User: The target is an Actinomycetes protein of the septum formation initiator subfamily.

Target sequence: MVDRADLEAVARQLGREPRGVLEISYRCADGQPGVVKTAPKLPDGTPFPTLYYLTHPVLTAAASRLETTGVMREMTERLRQDPDLAAKYRRAHESYLAERDAIESLGTTYSAGGMPDRVKCLHVLIAHSLAKGPGMNPLGDEALALLSGEPGIAEVLRWP

Starting binder: SRKKIYDLVSDYLQNQGDKKLLERIFELFYKITKKNKNKGVPKKKIYKKVYKEAKKEFGDELEDGEIKQIFLLVYNAL

Here is the predicted structure of the unmutated complex.
């Protein structure tokens, strides 16, 4: 069960009431929530496919800056050219889907973040890596390594 | 409300584009869906209208699955 204090912290991080928080999946080094696991459906039954959501403002800002660098295009191109990377990324996609379906199936093969064939959202990939640990999402792991030089990251991120 | 629906779409897309792109995407889906839902147009027919316009305007930015998801978020919340 998620602590009320943690839900209040997430609400402050997001600037709104969080929806469907099932657990805190990563806690940052400053003691704040970093990633939440969210229910696959909204209360009205509408599908919401994002399973792991990045909430810490230092991490979300750093991810957003990284997304402006062209790295997502480069990563997507590497998926086409590197079959070992593509296979690992597909396994990350399949693991993400399996976890979400174990909670409640959405009847779709789409996971999130552009998986398995593209990189469309580093926030999703970073959240996945932080929730599951190194070795699960190779491009989330890579994105986290790239964040290590960002302002404020050392204070909040313990990676790997 | 319009703001509540915007927040849902924003949460789904996160920072997949700049905020101006997010606003343009939301406005297209919201305007077409609201107008047609108020007229009682069947959901599948509204989706076809939304899909056509979204592919025309945002085909390079949005995959088919994303178009369907944004539509569902907007339609169900209206």
């Amino acid at each position: 069960m998620v602590d009320r204090a943690d839900l209040e912290a997430v609400a402050r991080q997001l600037g709104r009431e969080p929806r469907g928080v099932l657990e805190i999946s990563y806690r940052c080094a400053d003691g704040q929530p970093g990633v939440v696991k969210t229910a696959p459906k909204l209360p009205d039954g509408t599908p919401f496919p994002t399973l792991y959501y990045l909430t810490h403002p230092v991490l979300t800002a750093a991810a957003s800056r990284l997304e402006t660098t062209g790295v997502m295009r480069e990563m997507t191109e590497r998926l086409r050219q590197d079959p070992d990377l593509a296979a690992k990324y597909r396994r990350a996609h399949e693991s993400y889907l399996a976890e979400r379906d174990a909670i409640e199936s959405l009847g779709t093969t789409y996971s999130a973040g552009g998986m398995p064939d593209r990189v469309k959202c580093l926030h999703v990939l970073i959240a996945h890596s932080l929730a599951k640990g190194p070795g699960m999402n190779p491009l989330g792991d890579e994105a986290l390594a790239l964040l290590s030089g960002e302002p404020g990251i050392a204070e909040v991120l313990r990676w790997p | 409300s319009r703001k509540k629906i915007y927040d849902l779409v924003s949460d789904y897309l996160q920072n997949q584009g700049d905020k101006k792109l997010l606003e343009r995407i939301f406005e297209l889906f919201y305007k077409i869906t609201k107008k047609n839902k108020n007229k009682g147009v069947p959901k599948k027919k509204i989706y076809k209208k939304v899909y056509k316009e979204a592919k025309k305007e945002f085909g390079d930015e949005l995959e088919d699955g994303e178009i369907k998801q944004i539509f569902l978020l907007v339609y169900n919340a209206l």

All structures and outcomes here are computed rather than measured, by comparing predicted interfaces.

In helix 4, binder Q69 touches target P49 and hydrogen-bonds to the P47 backbone. Does Q69F make a better binder?

Advisor: Yes, it is predicted to. F69 nestles among target P47, P49, L106, T108 and Y110, and burying a ring there probably outweighs the lost hydrogen bond. This becomes the working design.

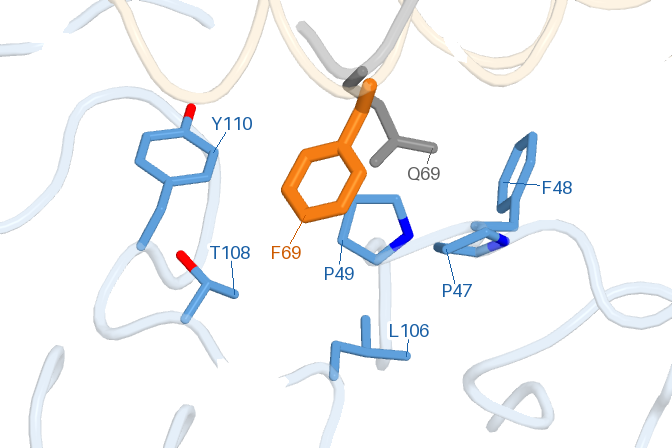
Q69F near target P47, P49, L106 and Y110, with the old side chain gray, the new orange and the target blue. Each close-up shows one of several predicted models, with close polar atoms joined by dashes; the text counts only contacts that most of the models share.

User: Binder L13 grazes target C121, while E63 touches Y110 and K120 and salt-bridges R118. Which binds more strongly, L13A/E63A or the working design?

Advisor: The working design, by a wide predicted margin. A13 still grazes C121, but A63 has no steady contact. Losing the charge pair may hurt, though the two changes cannot be separated.

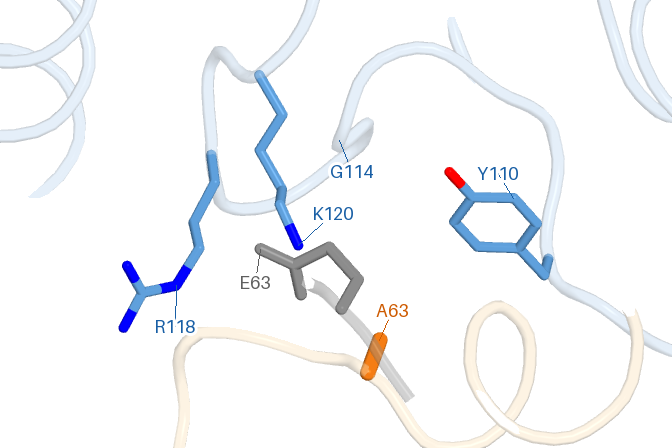
E63A near target Y110, R118 and K120.

User: Binder loop residue Q14 meets target Y53 and H123, and K68 has no steady partner. Does Q14R/K68M weaken binding?

Advisor: No, predicted binding strengthens. R14 hydrogen-bonds to target Y53 and the L54 backbone and adds C121, while M68 reaches T108. Either could be responsible, and both are carried forward.

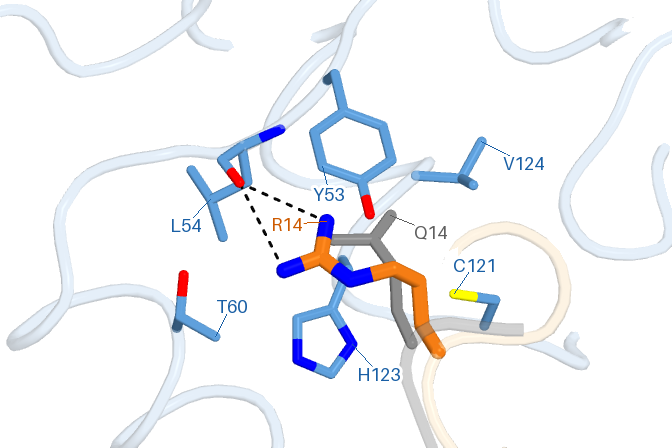
Q14R near target Y53, L54, C121 and H123.

User: Binder F69 sits among target P47, P49, L106, T108 and Y110. Is F69Y an improvement?

Advisor: No, it is predicted to be worse. Y69 keeps these neighbors and hydrogen-bonds to T108, which may not repay the cost of burying a hydroxyl.

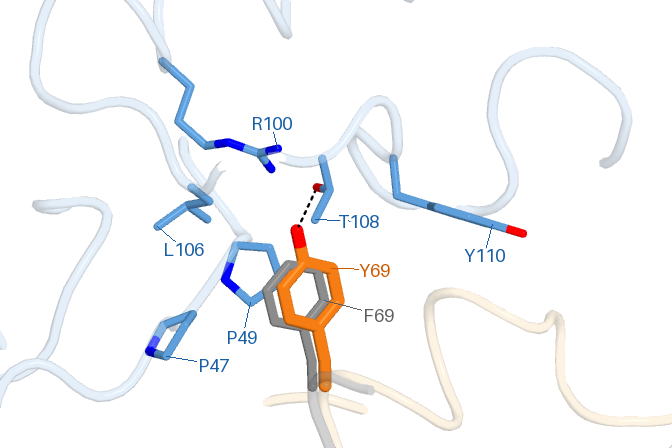
F69Y near target P47, P49, T108 and Y110.

User: At that same site, how does F69M rank against the working design?

Advisor: Its predicted binding is much weaker. M69 retains only target P49 and T108, suggesting that a flexible chain fills the site less well than a flat ring.

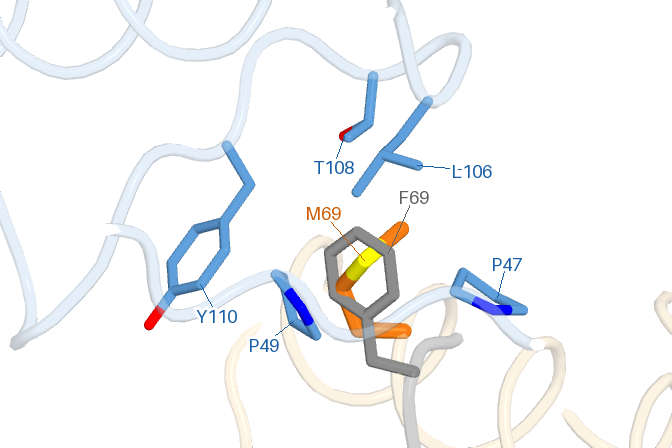
F69M near target P47, P49, L106 and T108.

User: Binder R14 contacts target Y53, L54, C121 and H123, while L73 brushes L42, T46, P47 and F48. Does R14Q/L73R weaken binding?

Advisor: Yes, greatly, in the prediction. The binder has no reliable placement, so its contacts cannot be read. Earlier designs tolerated Q14, which casts suspicion on the charge at 73 without isolating it.

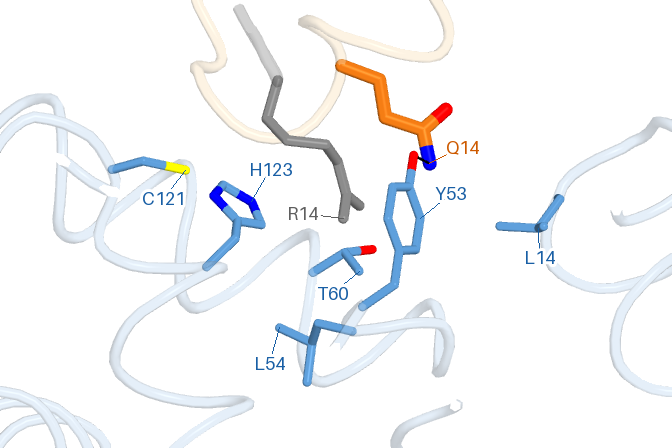
R14Q near target Y53, L54, C121 and H123.

User: Back at binder F69, beside the target's P47 and P49, does F69W make a better binder?

Advisor: No, a far worse one is predicted. W69 touches the same residues, but binder L8 loses target L42 and binder D60 loses R118. The larger ring may nudge the binder out of position.

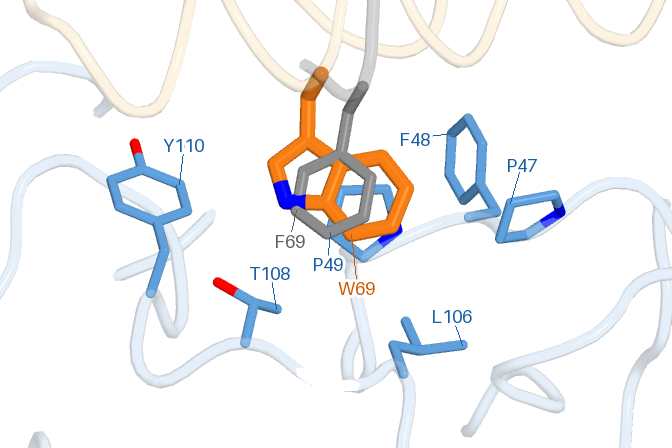
F69W near target P47, P49, L106 and Y110.

User: Binder R14 hydrogen-bonds to target Y53 and L54. Which binds more strongly, R14N or the working design?

Advisor: The working design is predicted to be far stronger. N14 still touches Y53, C121 and H123 but loses the hydrogen bonds, probably because it is too short.

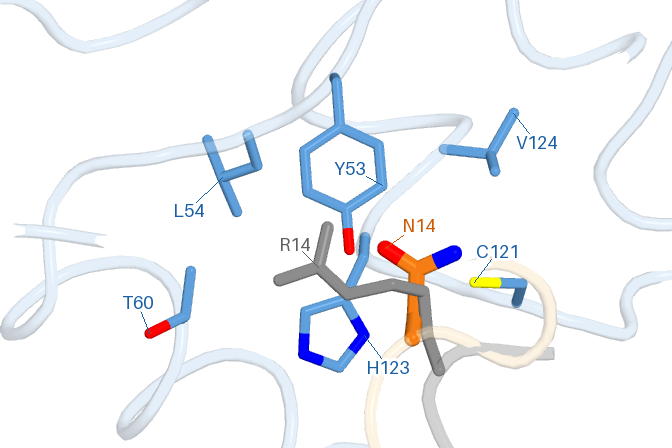
R14N near target Y53, L54, C121 and H123.

User: In helix 4, binder G65 only skims target Y110. Does G65E weaken binding?

Advisor: No, it is predicted to strengthen it. E65 rests against Y110, and binder E66 regains a salt bridge to target K120. A side chain probably covers more of the ring and may steady the helix. G65E joins the working design.

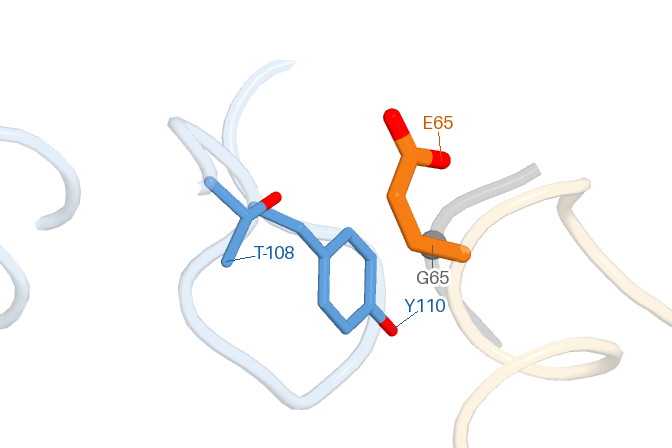
G65E near target T108 and Y110.

User: Binder E61, in helix 3, has a backbone hydrogen bond with target K120. Does E61D improve the binder?

Advisor: No, the prediction is about the same. D61 keeps that bond, which presumably does not depend on side-chain length. E61 stays.

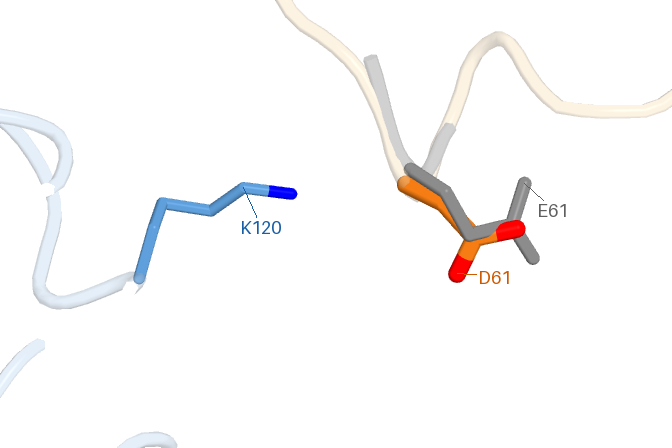
E61D beside target K120.

User: Binder L73 now leans against target T46. How does L73K rank against the working design?

Advisor: Far lower in predicted binding, with no dependable pose. As with L73R, a positive charge may be unwelcome beside the largely nonpolar L42, P47 and F48 of the target.

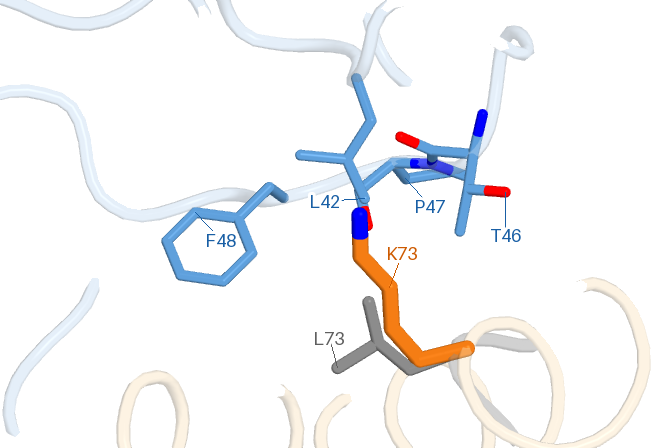
L73K laid onto the earlier design's pose, near target L42, T46, P47 and F48.

User: Binder D11, in helix 1, salt-bridges target R16 and R19 and has a backbone hydrogen bond with Y53. Does D11Y weaken binding?

Advisor: Yes, it is predicted to. Y11 keeps the backbone bond and touches target L14, R16, F48 and Y53, but this packing apparently cannot replace the salt bridges.

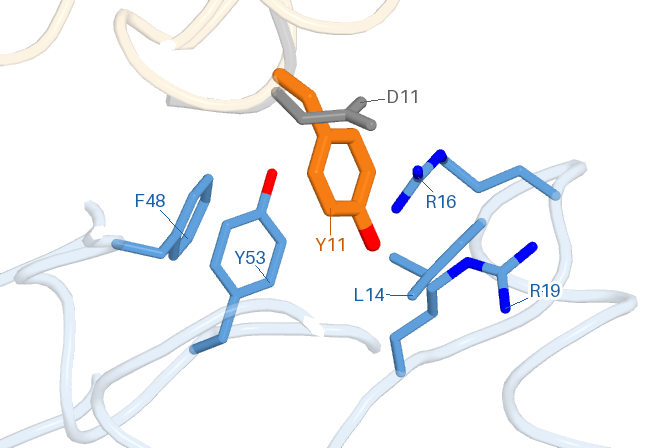
D11Y near target R16, R19, F48 and Y53.

User: Next door, binder Y12 lies against target F48 and P49. Does Y12A make a better binder?

Advisor: No, a much worse one is predicted. A12 touches F48 and gains a backbone hydrogen bond with T50, but loses P49. Binder D11, R14 and E63 also lose polar contacts, so the ring may help seat the whole interface.

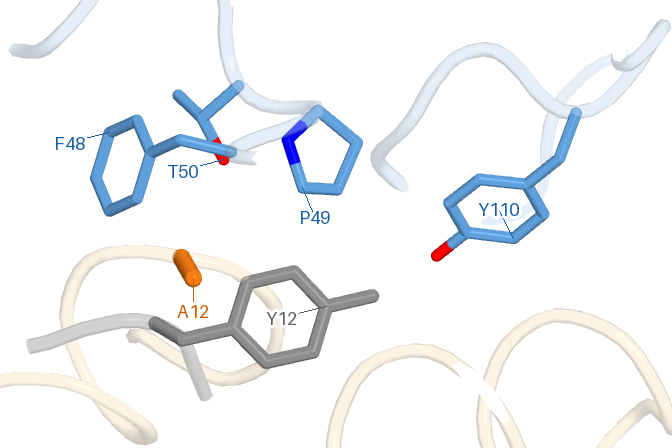
Y12A near target F48, P49 and T50.

User: Binder E61 meets target K120 through a backbone bond. Which binds more strongly, E61R or the working design?

Advisor: Neither; they look equivalent in the prediction. The bond survives charge reversal, suggesting that this side chain matters little. The working design stands.

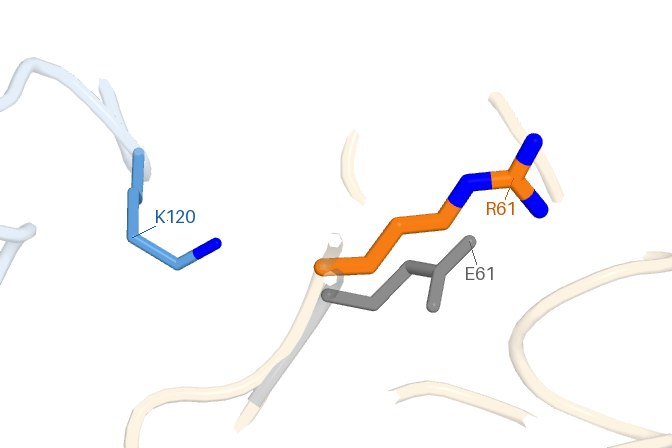
E61R beside target K120.

User: Binder Y12 contacts target F48 and P49, and R14 contacts Y53, L54, C121 and H123. Does Y12L/R14L weaken binding?

Advisor: Yes, predicted binding drops. Binder L12 keeps F48 and P49, while binder L14 holds no lasting contact. That points toward position 14, although neither change is tested alone.

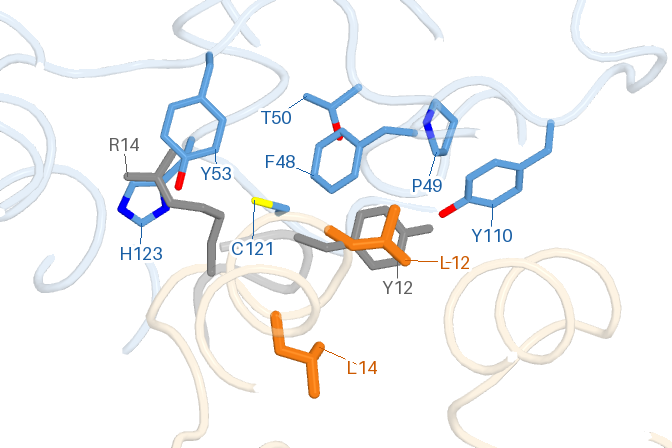
Y12L/R14L near target F48, P49, Y53 and H123.

User: With binder R14 reaching target Y53, L54, C121 and H123, is R14P an improvement?

Advisor: No, it is predicted to be far worse. P14 touches only target K120. Proline lacks arginine's reach and hydrogen-bond donors, and may reshape the loop.

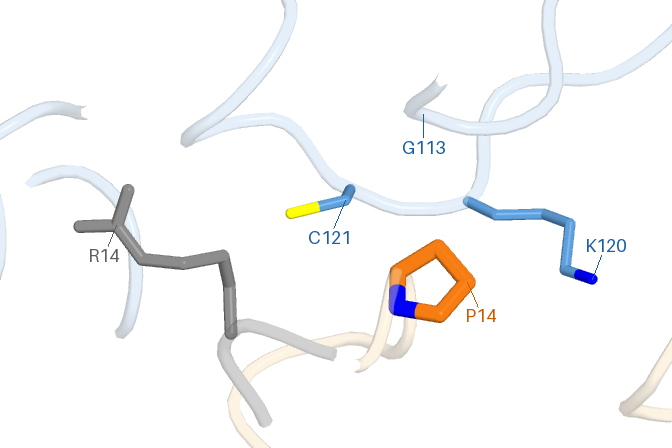
R14P near target K120 and C121, with the old binder laid onto the new pose.

User: Binder E65 rests against target Y110. How does E65D rank against the working design?

Advisor: Their predicted binding is about level. D65 keeps Y110 and adds a hydrogen bond to T108, so either acid seems to suffice. E65 stays.

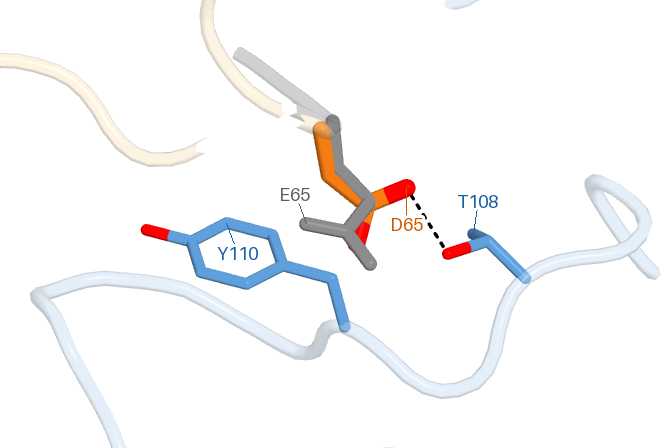
E65D near target T108 and Y110.

User: Binder loop residue Q16 lightly touches target E67 and K120. Does Q16F weaken binding?

Advisor: No, predicted binding looks unaffected. F16 lies against K120, perhaps too exposed to contribute much, and is not kept.

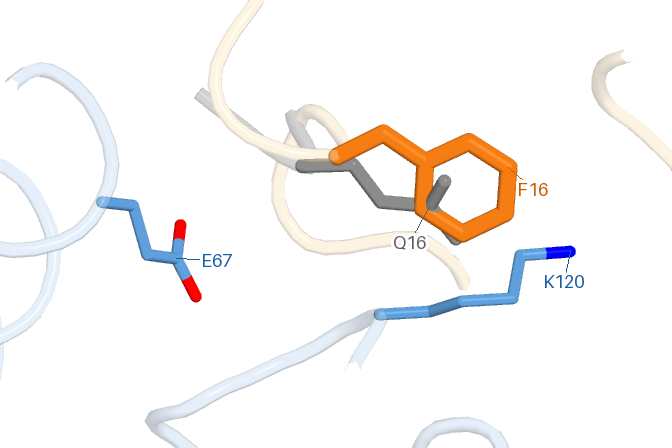
Q16F near target E67 and K120.

User: Which design is best overall?

Advisor: The one carrying Q14R/G65E/K68M/Q69F, which has a confidently modelled interface and is predicted to bind far better than the start.

Final binder: SRKKIYDLVSDYLRNQGDKKLLERIFELFYKITKKNKNKGVPKKKIYKKVYKEAKKEFGDELEDEEIMFIFLLVYNAL

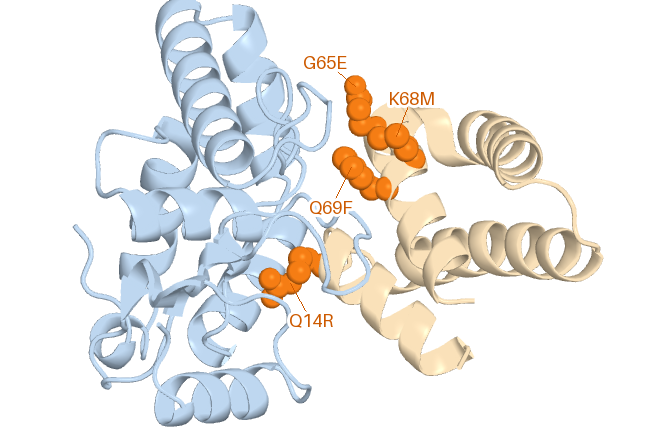
The final complex, with the target pale blue, the binder pale orange and the changed side chains as orange spheres.

User: What does this target want from a binder?

Advisor: The predictions favor phenylalanine at binder position 69, against target P47, P49 and L106; tyrosine, tryptophan, methionine and glutamine all fare worse. They favor a long hydrogen-bond donor, arginine, at 14, reaching target Y53, L54, C121 and H123, and a bulky residue such as tyrosine at 12, over F48 and P49.

Acids suit binder position 11, facing target R16 and R19, and 65, beside Y110. An acid probably also suits 63, facing R118, though that evidence comes from a paired change, as does the case for M68. Binder positions 16 and 61 tolerate the changes tried.

The predictions argue against positive charge at 73, asparagine or proline at 14, alanine at 12, and trading the salt bridges at 11 for aromatic packing.